User: The target is an NlpC/P60 domain-containing protein from Enterobacteriaceae.

Target sequence: MEWNKEAAIRLINARAGTRSQHACARYTREAIAAGGIRLDTTNLAKNYGSLLERAGFVKLWPGETILEGDVIVIQGITANEAGHMAMFNGSFWVSDFRQSKDIYPGPGYRKARPAYQIYRMK

Starting binder: DRALEAAARGLTETEVVRLQGALHFLKLQLEERGLDDDNADMRGVNAAITALDIRAEEIEEEEERRR

A model of the two together, with the target as the first chain:
């Protein structure tokens, strides 16, 4: 099964806004589908880790170099229970919007720094 | 919706965090009832979350300028 991460990245870049559209998991899943990989769905972004692994993504070790096509899943903070999911486009983490600062999608996440896991399709 | 952004400009960081939590919880409750982003109430909730996101970004930028 061939992973077309260039197609996935093209779609997620094209759809991304300048700020959250409140649909990070759906946009990221649809980009992965454009790359040829269908994920099962869940209501919460934070629960996508096992679904990514079932589809063939593997967990990265902390500190591994991030590459385009990598997917991050971030747990929820108390004020934001859904969590977050995004794909690395080579320069930025992107979902329904392009993140300008870091892996965390906003100020609340940057202060709380909930746990995250990065996944890669081999 | 401009009114939501204007109202948010007076909020403290603590108030923003509390309101974000309540709105995200409400969004999940509406989704469990089968409503999606095309529903008028969901659009109102999303607009309120966006206004709070904007205010949170302002507070963060102010903090960064003072470091």
């Amino acid at each position: 099964m061939e992973w077309n991460k260039e197609a996935a990245i093209r779609l997620i870049n094209a759809r991304a806004g300048t700020r959250s559209q409140h649909a990070c998991a759906r946009y990221t899943r649809e980009a992965i589908a454009a790359g040829g990989i269908r994920l099962d769905t869940t209501n919460l972004a934070k629960n996508y880790g096992s679904l990514l692994e079932r589809a063939g993504f593997v967990k990265l070790w902390p500190g591994e170099t991030i590459l385009e096509g990598d997917v991050i899943v971030i747990q929820g903070i108390t004020a934001n229970e859904a969590g977050h999911m995004a794909m690395f486009n080579g320069s930025f983490w992107v979902s329904d919007f392009r993140q300008s600062k870091d892996i965390y999608p906003g100020p609340g996440y940057r202060k709380a720094r909930p746990a995250y896991q990065i996944y890669r399709m081999k | 919706d401009r009114a939501l952004e204007a109202a948010a400009r007076g909020l403290t960081e603590t108030e923003v965090v509390r309101l974000q939590g309540a709105l995200h919880f409400l969004k999940l409750q509406l989704e469990e009832r089968g409503l999606d982003d095309d529903n008028a109430d969901m659009r109102g909730v999303n607009a309120a979350i966006t206004a709070l996101d904007i205010r949170a970004e302002e507070i963060e930028e102010e903090e960064e300028r003072r470091r």

All structures and binding effects discussed here are computed predictions that only experiments could confirm.

What does the binder mutation Thr50→Asp do in the first round?

Reply: It is neutral by the score, so the starting design remains the parent, the best design so far. Thr50, on the binder's third helix, hydrogen bonds to target His22, and aspartate does the same. A backbone hydrogen bond between binder Asn46 and that histidine disappears, with no evident net cost.

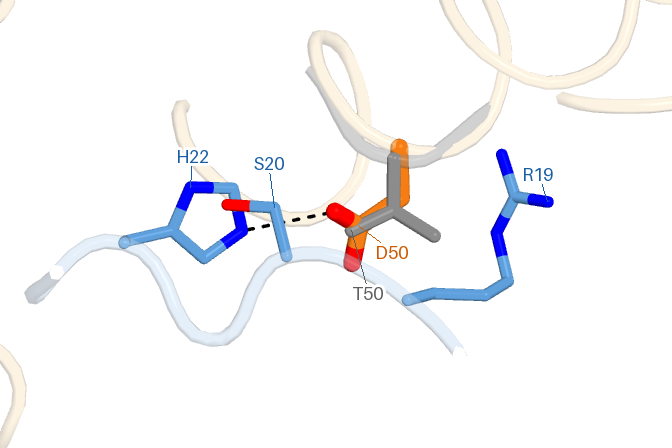
Thr50→Asp, with the old side chain in gray, the new one in orange, and target Arg19, Ser20 and His22 in blue. Only one of the repeated predictions is pictured each time, with dashes for its possible hydrogen bonds; the discussion ignores those that don't recur across predictions.

User: What about Glu60→Asp?

Reply: This is computed to be strongly unfavorable. Glu60, on helix 3, forms salt bridges with target Lys101 and Arg110 and rests against target Pro107. With aspartate, the binder has no reliable predicted placement. The charge is unchanged, so the likely problem is reach: aspartate is shorter by one methylene group.

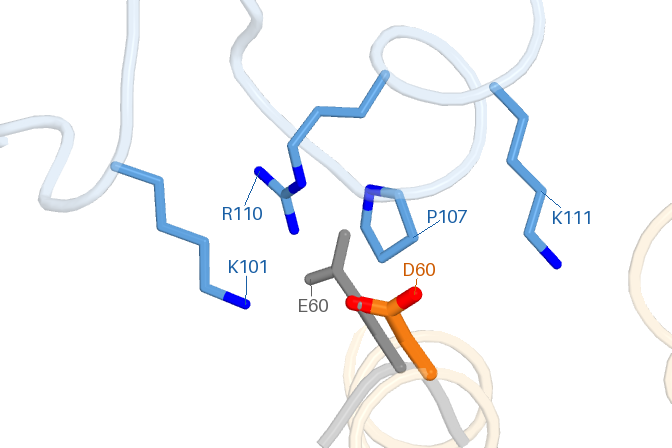
Glu60→Asp beside target Lys101, Pro107, Arg110 and Lys111.

User: How does Asp53→Lys + Glu64→Tyr fare?

Reply: By the score, the pair is far inferior to the parent. On helix 3, Asp53 only grazes target Ser20 and His22, while Glu64 forms a salt bridge with target Lys101. The variant cannot be placed with confidence. Removing two acids and adding a base may suit this positively charged surface poorly, but neither mutation can be blamed alone.

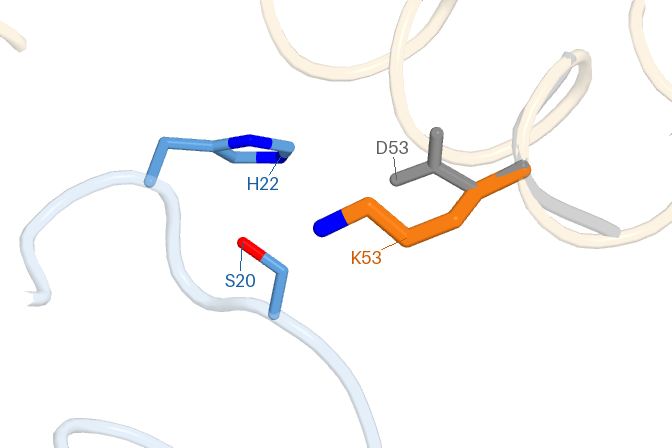
Asp53→Lys near target Ser20 and His22, with the variant overlaid on the parent's pose.

User: And Val17→Thr + Gly21→Ala?

Reply: The combination is computed to be favorable and becomes the parent. Both positions lie on binder helix 2. Residue 17 makes no lasting target contact before or after, and Ala21 just brushes target Glu81, where glycine had no steady partner. These contacts explain little. Alanine may stabilize the helix better than flexible glycine, though the round does not separate the two mutations.

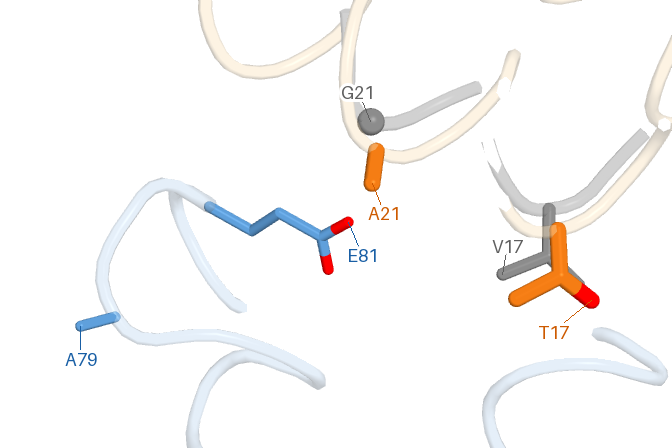
Val17→Thr + Gly21→Ala, shown with target Ala79 and Glu81.

User: What happens with Glu57→Leu?

Reply: It is far inferior by the score and is dropped. Glu57, on helix 3, pairs its charge with target Arg19 and lies against target Pro107. Leucine offers a nonpolar surface but cannot form the salt bridge, which may help explain why no dependable binding arrangement is predicted.

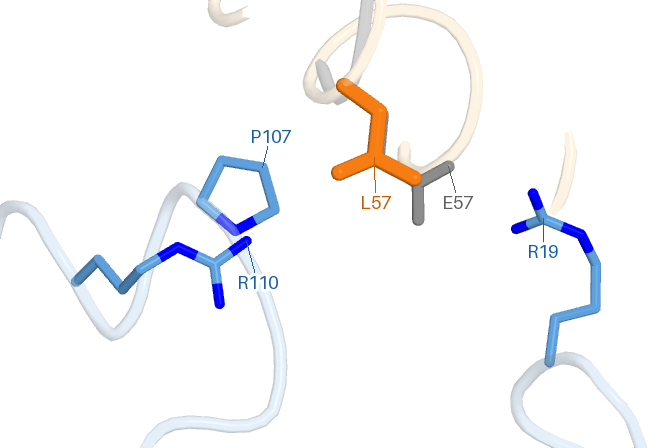
Glu57→Leu superimposed on the parent's pose, with target Arg19, Pro107 and Arg110.

User: What does Glu60→His give?

Reply: Histidine is computed to be highly unfavorable, and the binder's position becomes uncertain. Mostly uncharged at neutral pH, it is probably a poor substitute for the carboxylate that engages target Lys101 and Arg110. The parent keeps Glu60.

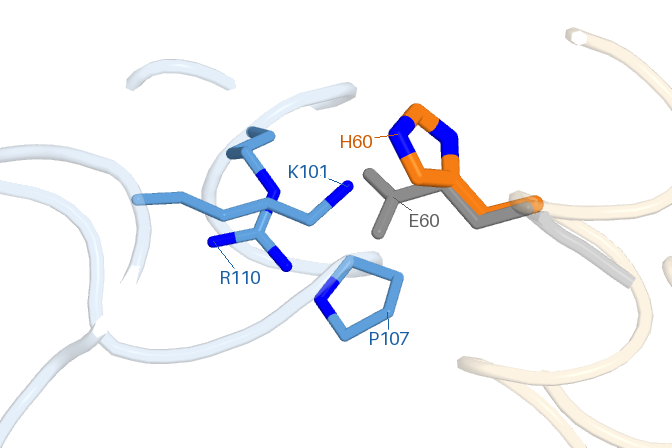
Glu60→His laid onto the parent's pose, near target Lys101, Pro107 and Arg110.

User: How about Ala21→His?

Reply: The score is essentially unchanged, so Ala21 stays. Alanine's faint contact with target Glu81 gives way to histidine packing against target Thr78. The larger side chain finds a partner, but that brings no clear predicted benefit.

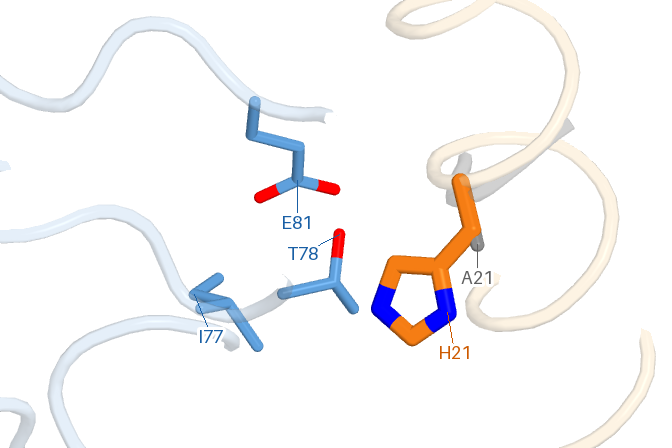
Ala21→His with target Ile77, Thr78 and Glu81.

User: And Phe25→Leu?

Reply: This is also computed to be neutral, and it is not carried forward. Both side chains sit against target Asn80 from helix 2, which suggests that the contact does not require an aromatic ring.

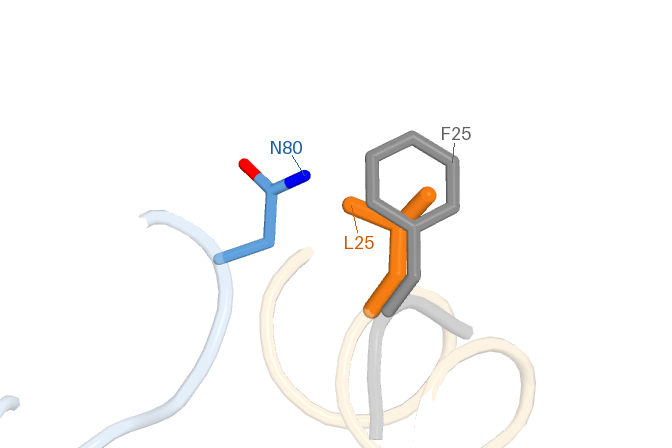
Phe25→Leu next to target Asn80.

User: What does Thr50→Asp do on the current parent?

Reply: Here it is superior by the score, and Asp50 joins Thr17 and Ala21 in the parent. As before, the hydrogen bond to target His22 persists, while the backbone hydrogen bond between binder Asn46 and His22 is lost. A negative charge may suit nearby target Arg19, but the contacts do not explain why the same mutation was neutral in the starting design.

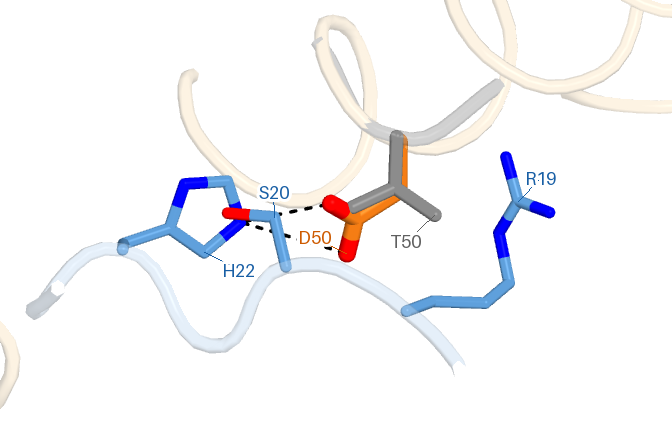
Thr50→Asp among target Arg19, Ser20 and His22.

User: What comes of Thr14→Ala + Leu28→Gln?

Reply: Together these helix 2 mutations are computed to be unfavorable, and both are discarded. Residue 14 has no persistent target contact in either form. Leu28 lies against target Asn80 and Glu81, whereas glutamine keeps only Asn80. Reduced packing is a plausible cause, although an effect of Ala14 cannot be excluded.

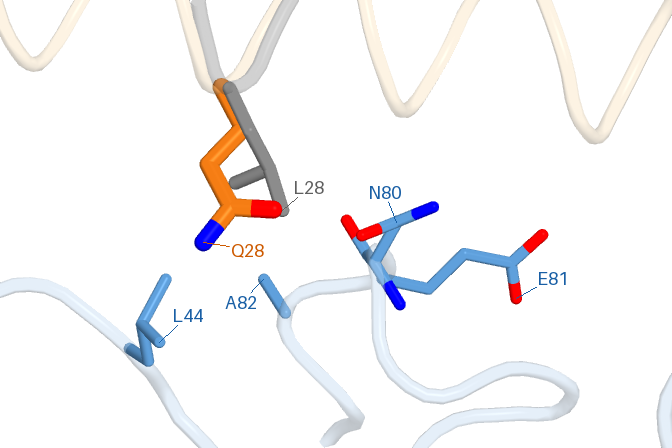
Leu28→Gln with target Leu44, Asn80, Glu81 and Ala82.

User: How does Glu60→Ala compare with the parent?

Reply: It is far inferior by the score. Alanine loses the salt bridges to target Lys101 and Arg110 and scarcely reaches target Pro107. The binder shifts: its Thr17 now meets target Thr78 and Ala79, and its Gln20 also meets Ala79. Meanwhile, binder His24 leaves target Glu81, and binder Phe25 and Leu28 leave target Asn80. Glu60 therefore seems to help position the whole binder.

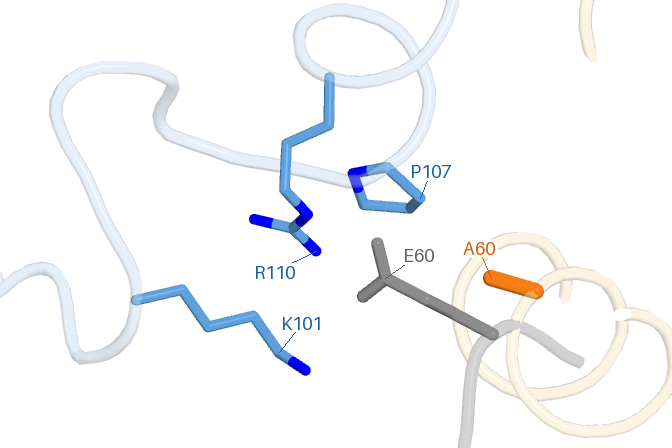
Glu60→Ala facing target Lys101, Pro107 and Arg110.

User: What about Glu64→Arg?

Reply: The charge reversal is computed to be unfavorable, so Glu64 remains. Its salt bridge with target Lys101 vanishes, and arginine finds no stable partner on the target. That is consistent with replacing an attraction by two like charges.

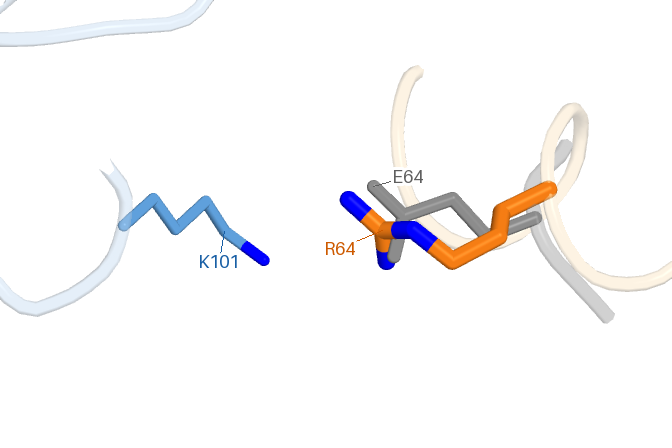
Glu64→Arg near target Lys101.

User: And His24→Asn + Asp53→Tyr?

Reply: The score ranks this pair as far inferior, and the parent stands. On helix 2, Asn24 retains histidine's packing against target Glu81 and adds a hydrogen bond to it. Asp53 only skims target Arg19, whereas Tyr53 hydrogen bonds to the backbone of target Pro105 and lies against target Gly106 and Pro107. Binder Leu28 also gains contact with target Ala82. These added contacts do not account for the result. Losing the acid at 53 might matter, but neither mutation is tested alone.

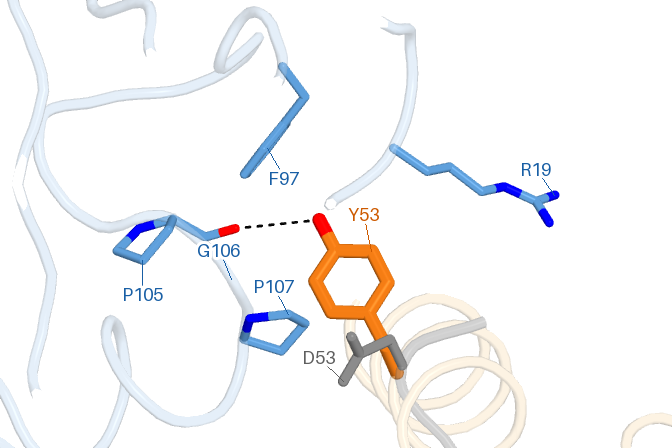
Asp53→Tyr with target Arg19, Phe97, Pro105, Gly106 and Pro107.

User: What is the effect of Gln20→Ala?

Reply: It is computed to be favorable, and the variant becomes the parent. Gln20, on helix 2, has only a glancing contact with target Glu81, and alanine makes no steady contact at all. No new interaction explains the gain. Perhaps alanine supports the helix, or removes a flexible polar group that contributes little.

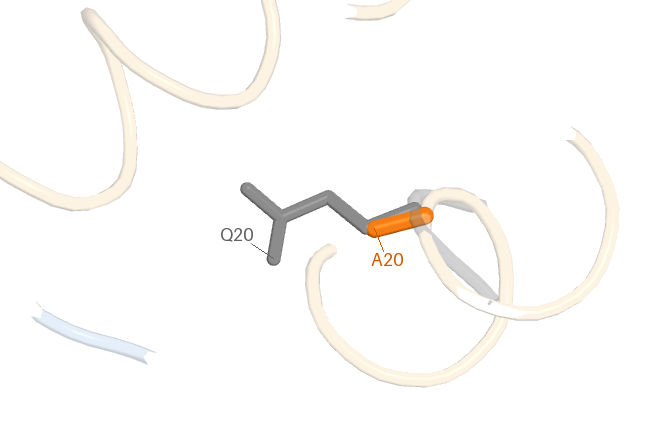
Gln20→Ala, with no target residue near enough to be drawn.

User: How does Glu57→Val do?

Reply: Valine is inferior by the score and is not kept. It preserves the packing against target Pro107 but loses the salt bridge with target Arg19, and a new contact between binder Leu28 and target Leu44 does not compensate. Together with the leucine result, this suggests that position 57 needs its charge as well as its packing.

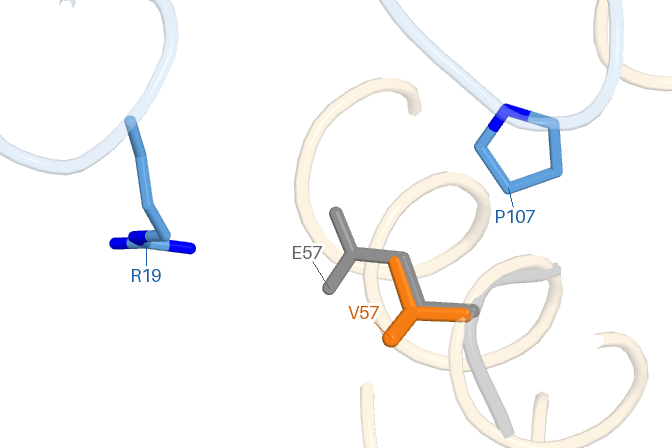
Glu57→Val beside target Arg19 and Pro107.

User: What about Asp53→Pro?

Reply: Proline is computed to be very unfavorable and is rejected. Although Asp53 makes only marginal contact with target Arg19, the variant has no trustworthy placement. Proline lacks the backbone amide hydrogen that helices use, so it probably distorts helix 3, which carries the binder's main acidic contacts. The lost charge may contribute too.

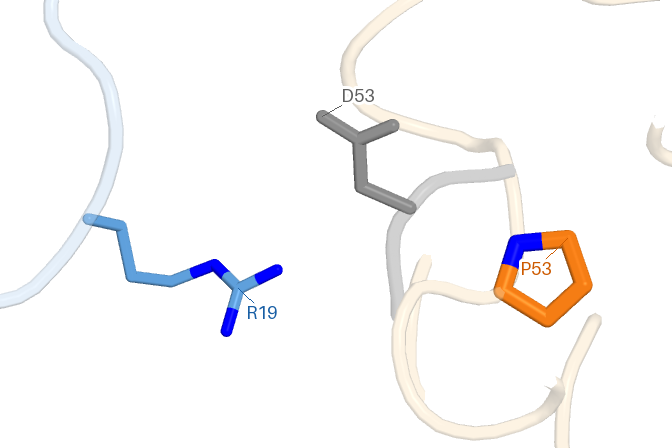
Asp53→Pro overlaid on the parent's pose, near target Arg19.

User: And Ile54→Glu?

Reply: By the score it is inferior, so Ile54 stays. Isoleucine, on helix 3, packs against target Arg19, while glutamate hardly touches it and forms no salt bridge. Arginine has a nonpolar stretch as well as a charged tip, and this position seems better suited to packing than to charge pairing.

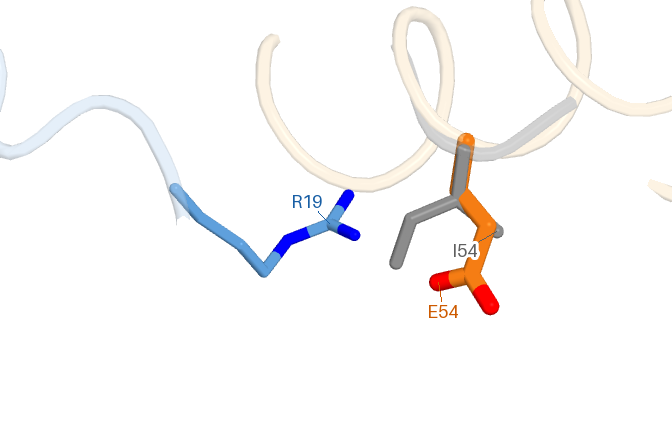
Ile54→Glu alongside target Arg19.

User: Which design is best overall, and what does this target want from a binder?

Reply: The best carries Val17→Thr + Gln20→Ala + Gly21→Ala + Thr50→Asp. It is far superior to the start by the score, and its interface is predicted with confidence.

Final binder: DRALEAAARGLTETEVTRLAAALHFLKLQLEERGLDDDNADMRGVNAAIDALDIRAEEIEEEEERRR

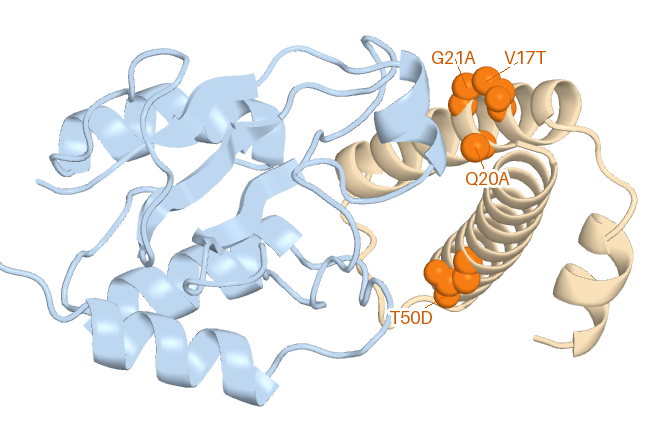
The final complex, with the target in pale blue, the binder in pale orange and the side chains that differ from the start as orange spheres.

Above all, the predictions favor glutamates facing the target's basic residues. Binder Glu60 bridges target Lys101 and Arg110, and aspartate, histidine and alanine all fare much worse there. Binder Glu57 pairs with target Arg19, and binder Glu64 with target Lys101. Binder Glu13 and Glu63 engage target Lys111, though neither is varied. At binder position 50, threonine and aspartate both hydrogen bond to target His22, with aspartate preferred only in the later background.

Packing completes the modelled interface. Binder Ile54 meets target Arg19, binder Ala56 meets target Pro107, and binder Asn46 and Ile49 meet target His22. On helix 2, His24, Phe25 and Leu28 cover the target's loop from Asn80 to Ala82, and leucine serves about equally well at 25. Alanine is favored at binder position 20, while its benefit at 21 is seen only together with Thr17.

The predictions argue against shortening Glu60, removing the charge at 57, 60 or 64, putting proline at 53, or trading Ile54 for glutamate merely because an arginine is close. Keeping binder Asp53 and Leu28 looks prudent, although that evidence comes mostly from paired mutations. Extra contacts alone do not ensure better predicted binding.